Side-chain replacements in a minibinder against a DUF4920 protein

The target is a DUF4920 domain-containing protein from Flavobacteriaceae.

Target sequence: MRKIFTTAVLALALVACKQETATKTVAETESNEVELTKMKLYGEDFKNQAMLTSFELGDIYSNLKAGDTINVSFKSSVEEVCQEKGCWMQVDVGAVDPVMIKFKDYAFFVPKDIKDKSVMVHGVAYVSETPVEEQQHYAKDAGKSQEEIDAIKTPKRSFSFLASGVKVAQ

Starting binder sequence: SEEAEEEAERYAWQLMRYFRPLMERAQDPGASEEEIQQDVRELQEAFAELAPRMPPELARLMRRKMERYIRRAMQ

This is the structural model for those sequences.
Amino acid sequence: MRKIFTTAVLALALVACKQETATKTVAETESNEVELTKMKLYGEDFKNQAMLTSFELGDIYSNLKAGDTINVSFKSSVEEVCQEKGCWMQVDVGAVDPVMIKFKDYAFFVPKDIKDKSVMVHGVAYVSETPVEEQQHYAKDAGKSQEEIDAIKTPKRSFSFLASGVKVAQ
Amino acid sequence: SEEAEEEAERYAWQLMRYFRPLMERAQDPGASEEEIQQDVRELQEAFAELAPRMPPELARLMRRKMERYIRRAMQ
């Protein structure tokens, strides 16, 4: 009885069939499914459906007004992560500068060693604006000249994200 | 200094424009591996042209970003 289970030599025939009929499409589908099933969840779970690309999220940010929010899921890669306790990460959004991601209610953190890893993120995208006065205050604290402080004339627009869940590729 | 920083950022933005076609094609089930490899070559050629015009730290960051995109596209 115990060795009868190992006569699953039938698996060899199945492999041959897969190679012949749908190699390209099946391989890409299996690769994506395997990648998704090997991801570790942090925070609240979320569906893998309707994942924006980093560029699609970047396009949304480009048109998003201050005060507006949108719930989205997106996939991208980690550029930086907090080395103290993983309480923030910077993720690519198809721009030169990444988005700063913080975690809802500080209810979870991410591992510190996930730089360059693929991630899926679910949460709230929003745009922050730093008022001119606040920017000038930071410039003064940084020791900028009065000419440099006075040159600050417009609010600074930043892309922000509050994640309720994160999946990190293993 | 300020003008040089703005110019360096423009080169980085020019390079970013090669990333989108690569990722869009890599996610298209109708795309061939040859088409994806061509997009990779174009990105690598653009990097070779634009990176020397950036400050070294920015060029290193853009190289890492490029390498991440290529890995994702080739999976």
């Amino acid at each position: 009885m115990r060795k009868i289970f190992t006569t699953a030599v039938l698996a060899l025939a199945l492999v041959a069939c897969k190679q012949e009929t749908a190699t390209k499409t099946v391989a890409e589908t299996e690769s994506n499914e395997v990648e998704l099933t090997k991801m570790k969840l942090y925070g609240e779970d979320f569906k893998n459906q309707a994942m924006l690309t980093s560029f699609e999220l970047g396009d949304i940010y480009s048109n998003l007004k201050a005060g507006d929010t949108i719930n989205v899921s997106f996939k991208s890669s980690v550029e930086e992560v907090c080395q103290e306790k993983g309480c923030w990460m910077q993720v690519d959004v198809g721009a030169v500068d990444p988005v700063m991601i913080k975690f809802k209610d500080y209810a979870f953190f991410v591992p510190k060693d996930i730089k360059d890893k693929s991630v899926m993120v679910h949460g709230v995208a929003y745009v922050s604006e730093t008022p001119v006065e606040e920017q000038q205050h930071y410039a003064k604290d940084a020791g900028k000249s009065q000419e440099e402080i006075d040159a600050i004339k417009t609010p600074k627009r930043s892309f922000s994200f509050l994640a309720s869940g994160v999946k990190v590729a293993q | 200094s300020e003008e040089a920083e703005e110019e360096a950022e423009r080169y980085a933005w020019q390079l970013m424009r090669y990333f989108r076609p690569l990722m869009e094609r890599a996610q298209d089930p109708g795309a061939s591996e040859e088409e994806i490899q061509q997009d990779v070559r174009e990105l690598q050629e653009a990097f070779a042209e634009l990176a020397p015009r950036m400050p070294p730290e920015l060029a290193r960051l853009m190289r890492r970003k490029m390498e991440r995109y290529i890995r994702r596209a080739m999976q």

Every structure and every effect on binding described here comes from computation, and none from experiment.

With the starting design as our reference, what does K65Q do in the binder's third helix?

Prediction: The mutant is far less likely to bind. K65 forms salt bridges with target E79 and D92 and hydrogen-bonds to the backbone of target A95. With glutamine, the model finds no reliable pose, suggesting that this acidic site needs a positive charge.

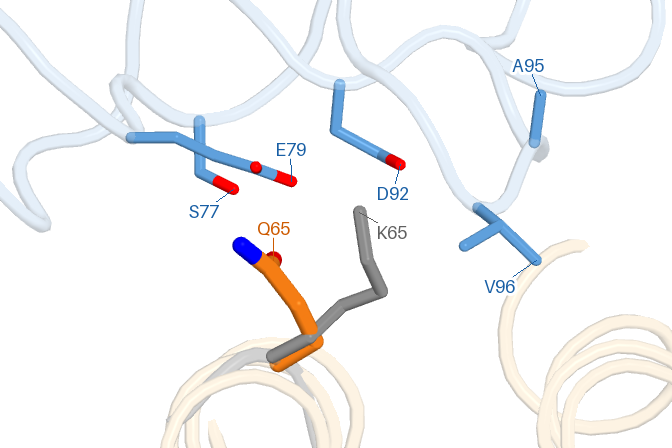
K65Q beside target E79, D92 and A95, with the old side chain gray, the new one orange and target residues blue. Dashes in these pictures mark polar contacts in a single prediction; the text counts only contacts that most of the models share.

What about R68I, one turn along?

Prediction: This mutant binds worse, by the model. R68 pairs with target E79 and D116 and hydrogen-bonds to target S77. Isoleucine can make neither kind of bond and only grazes D116 in a shifted pose.

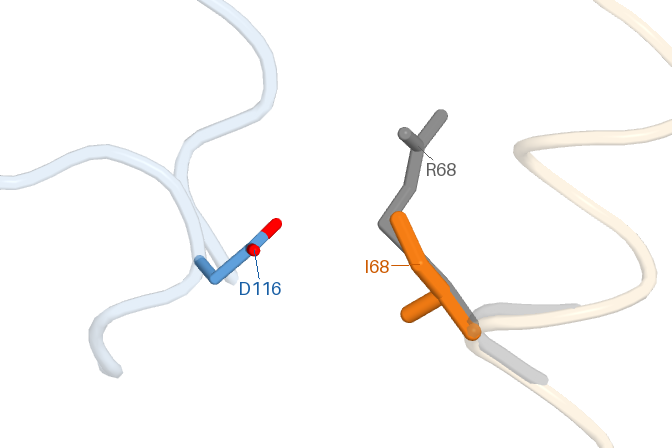
R68I with target D116.

How does the first helix respond to R20P?

Prediction: Binding becomes less likely. R20 lies against target F55 and forms a salt bridge with target D59, while the mutant cannot be placed with confidence. Proline removes the charge and may also distort the helix.

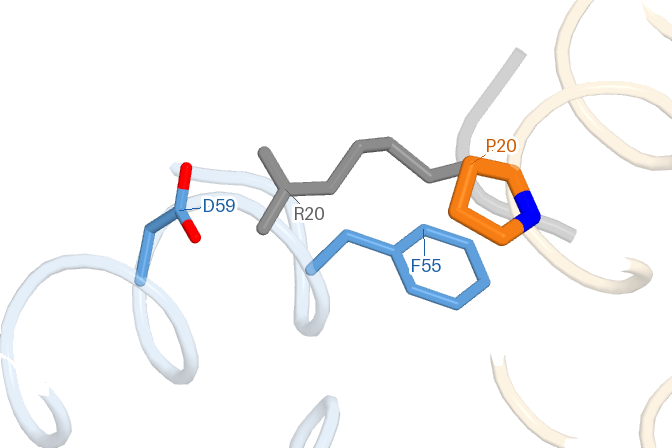
R20P with target F55 and D59.

Does S32G/E33D matter, where a loop enters the second helix?

Prediction: The mutant is about as likely to bind, so the reference stays. Neither position holds a steady target contact before or after. The pose shifts, parting binder R68 from target S77 and breaking the hydrogen bond from binder Y69 to target S54, at no evident net cost.

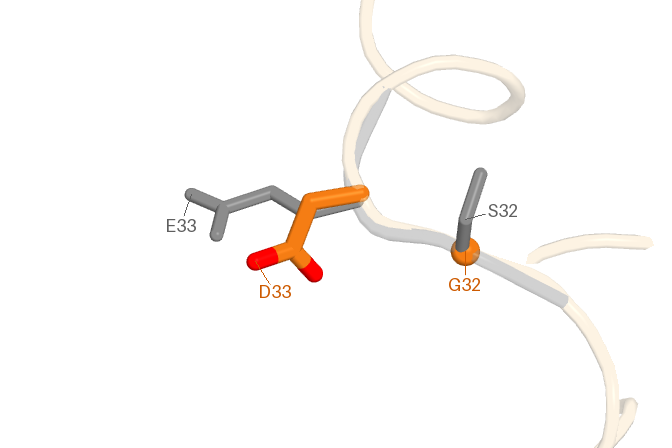
S32G/E33D, with no target residue near enough to draw.

What follows from F19V/F47Y, in the first and second helices?

Prediction: The pair is expected to bind better and becomes the reference. F19 rests on target F55, which the smaller valine only brushes, and position 47 has no lasting target contact either way. Elsewhere, binder K65 gains packing against target V96 and binder R64 leaves the like-charged target K115, but binder R68 loses packing and binder E57 nears the like-charged target E148. These mixed changes give no clear explanation, and neither replacement can be credited alone.

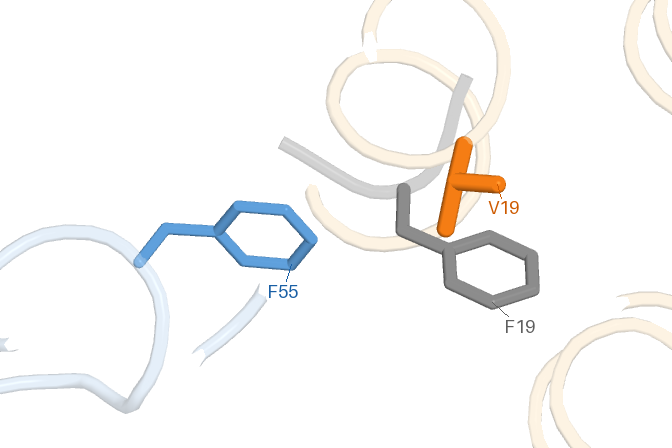
F19V with target F55.

On this new reference, what does R20E do?

Prediction: The mutant is far less likely to bind. Arginine's contacts with target F55 and D59 give way to an uncertain pose. Glutamate puts an acid where D59 had a positive partner, so repulsion is a plausible cause.

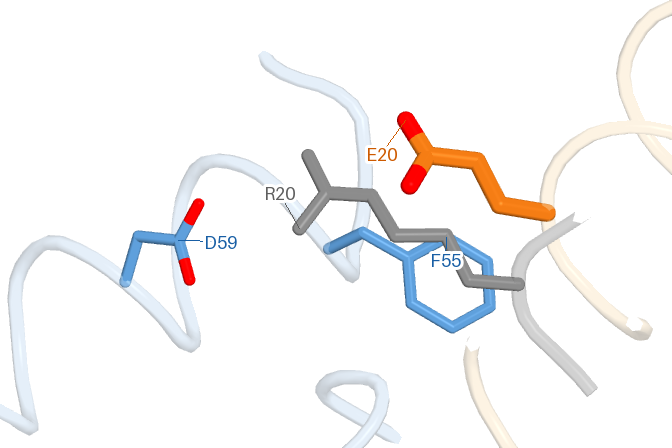
R20E with target F55 and D59.

How does R68E/Y69V fare in the third helix?

Prediction: It binds far worse in the model, with no dependable pose. In this reference, R68 pairs with target D116, while Y69 lies against target D92 and hydrogen-bonds to it. The reversed charge, the lost phenol ring or both could be responsible.

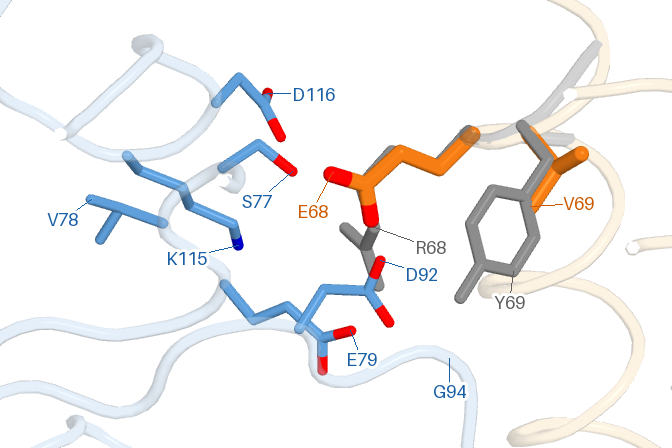
R68E/Y69V with target E79, D92, K115 and D116.

What happens with M23H in the first helix?

Prediction: The mutant is far more likely to bind and takes over as the reference. Methionine touches target F55, whereas histidine reaches target T53 as well. Its polar ring may suit a spot between an aromatic side chain and a hydroxyl-bearing one. The pose also shifts, with binder R64 gaining a salt bridge to target D116 and binder R72 losing one to target D92, so the benefit may not be wholly local.

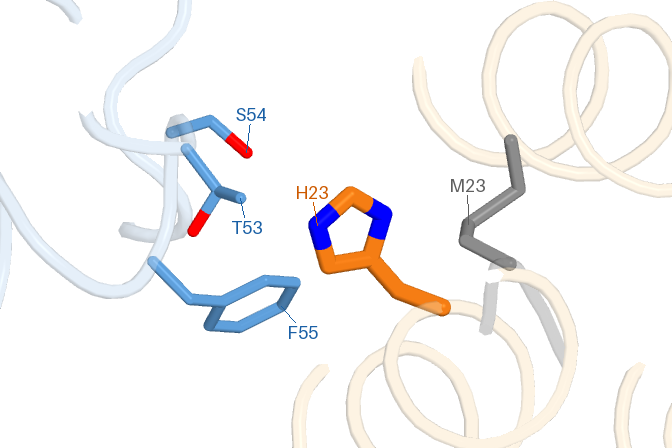
M23H with target T53, S54 and F55.

With H23 in place, what is the effect of R64W in the third helix?

Prediction: Modelled binding is far worse. R64 sits against the positive target K115 but also pairs with target D116. Tryptophan lies against target E79 and K115, and binder R68 trades D116 for target D92. The added packing apparently cannot repay the loss of charge pairing at D116.

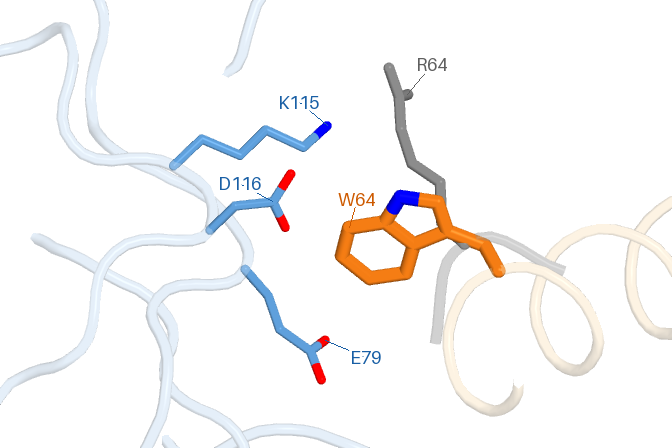
R64W with target E79, K115 and D116.

And Y69S, in the same helix?

Prediction: The mutant is far less likely to bind. Y69 hydrogen-bonds to target S54 and D92 and nestles against target F55. Serine keeps a hydroxyl but yields no convincing pose, probably because it lacks the ring's reach and surface.

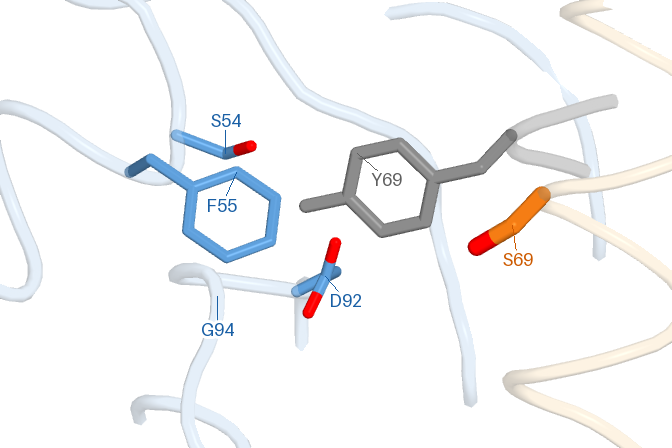
Y69S with target S54, F55 and D92.

What if the third helix carries K65Y/Y69Q?

Prediction: The pair is expected to bind far worse, and its placement is unresolved. It removes both the lysine that bridges target E79 and D92 and the tyrosine that meets target S54, F55 and D92. Other replacements at each position hurt alone, so both may contribute here.

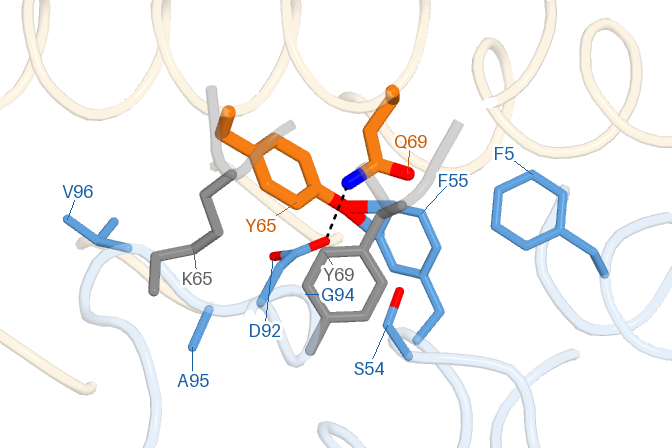
K65Y/Y69Q with target S54, F55, D92 and A95.

What does R71N do near the binder's C-terminus?

Prediction: The likelihood of binding is essentially unchanged, and the replacement is not kept. R71 only skims target D116, and asparagine makes no persistent contact, so there seems to be little to lose.

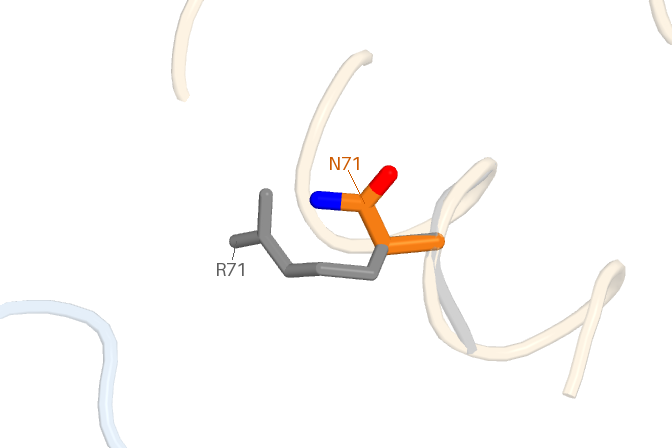
R71N, with no target residue near enough to draw.

How about E2K/R68K, in the first and third helices?

Prediction: The mutant binds far worse, by the model. Position 2 has no steady target contact in either form. K68 keeps the salt bridge with target D116 but loses arginine's packing and its bridge to target E79, while binder R64 also lets go of D116. This suggests that arginine's broad guanidinium group matters beyond its charge, although an effect of E2K cannot be excluded.

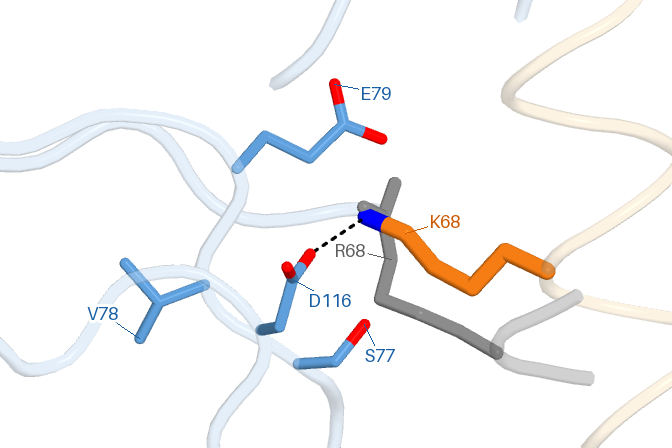
R68K with target S77, E79 and D116.

What comes of R72E, late in the third helix?

Prediction: The mutant is more likely to bind and becomes the reference. R72 hydrogen-bonds to target S118, whereas glutamate has no stable partner, so the contacts do not explain the gain.

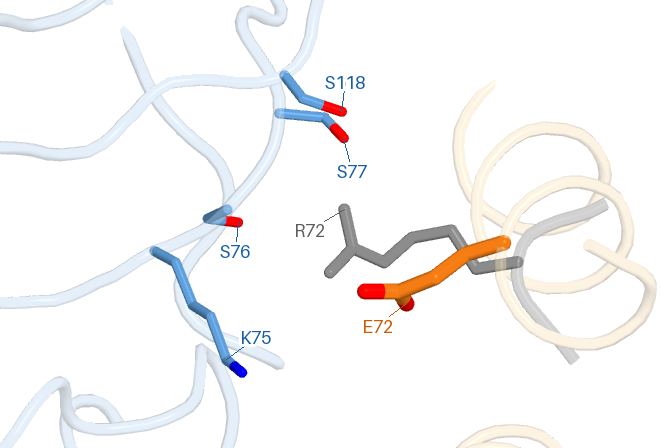
R72E with target K75, S77 and S118.

Back in the first helix, what does H23L do?

Prediction: It is expected to bind far worse. Leucine keeps histidine's contact with target F55 but loses target T53, the pose shifts, and binder Y69 loses its hydrogen bond to target S54. Methionine also misses T53, which suggests that hydrophobic contact with F55 is only part of what this position can offer.

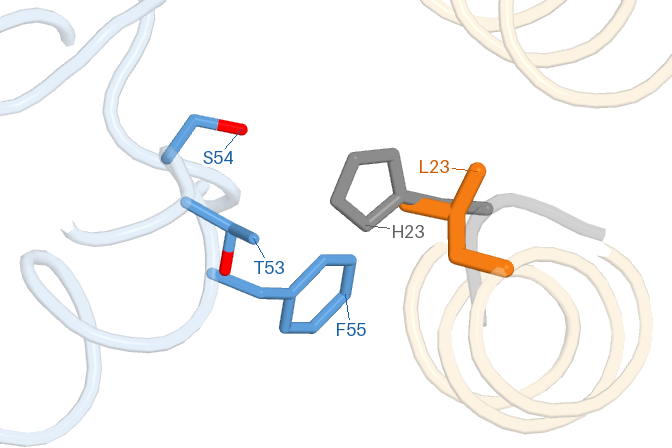
H23L with target T53, S54 and F55.

And R68E on its own, in the third helix?

Prediction: Binding is far less likely, and no trustworthy pose emerges. R68 lies against target E79 and D116 and forms salt bridges with both. Glutamate probably repels those acids, and the damage occurs even with binder Y69 intact.

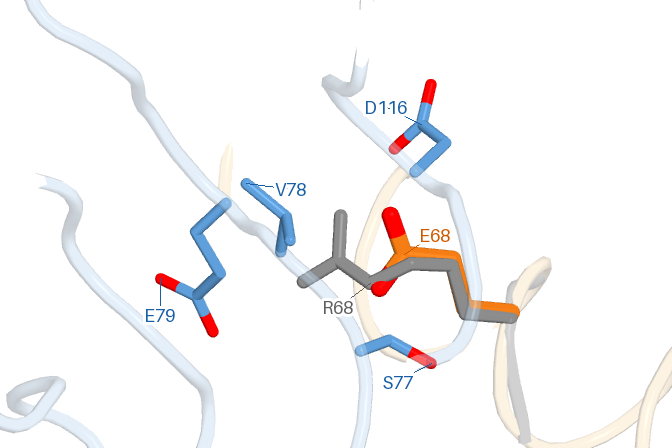
R68E with target S77, E79 and D116.

The best design overall carries F19V/M23H/F47Y/R72E. It is predicted to bind far better than the start, with a confidently modelled interface.

Final binder sequence: SEEAEEEAERYAWQLMRYVRPLHERAQDPGASEEEIQQDVRELQEAYAELAPRMPPELARLMRRKMERYIREAMQ

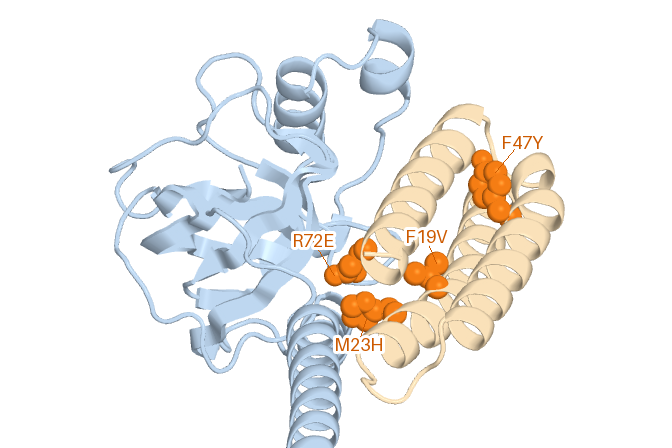
The final complex, with the target pale blue, the binder pale orange and side chains that differ from the start as orange spheres.

What, then, does this target want? The predictions favor positive side chains on the binder's third helix facing the target's acids: R64 at D116, K65 between E79 and D92, and R68 between E79 and D116. Beside them they favor tyrosine at 69, offering a ring to target F55 and a hydroxyl to target S54 and D92.

On the first helix, they favor R20 opposite target D59 and histidine at 23, rather than methionine or leucine, against target T53 and F55. Binder A12, W13 and M16 cover the target loop from G94 to V96, though no mutant tests them. Binder V19 and Y47 are supported only as a pair, and E72 is favored for no clear structural reason.

The predictions argue against acids at binder positions 20 and 68, proline at 20, uncharged replacements at 64, 65 and 68, and smaller side chains at 69. Even lysine at 68 is suspect, since keeping a charge need not keep its contacts.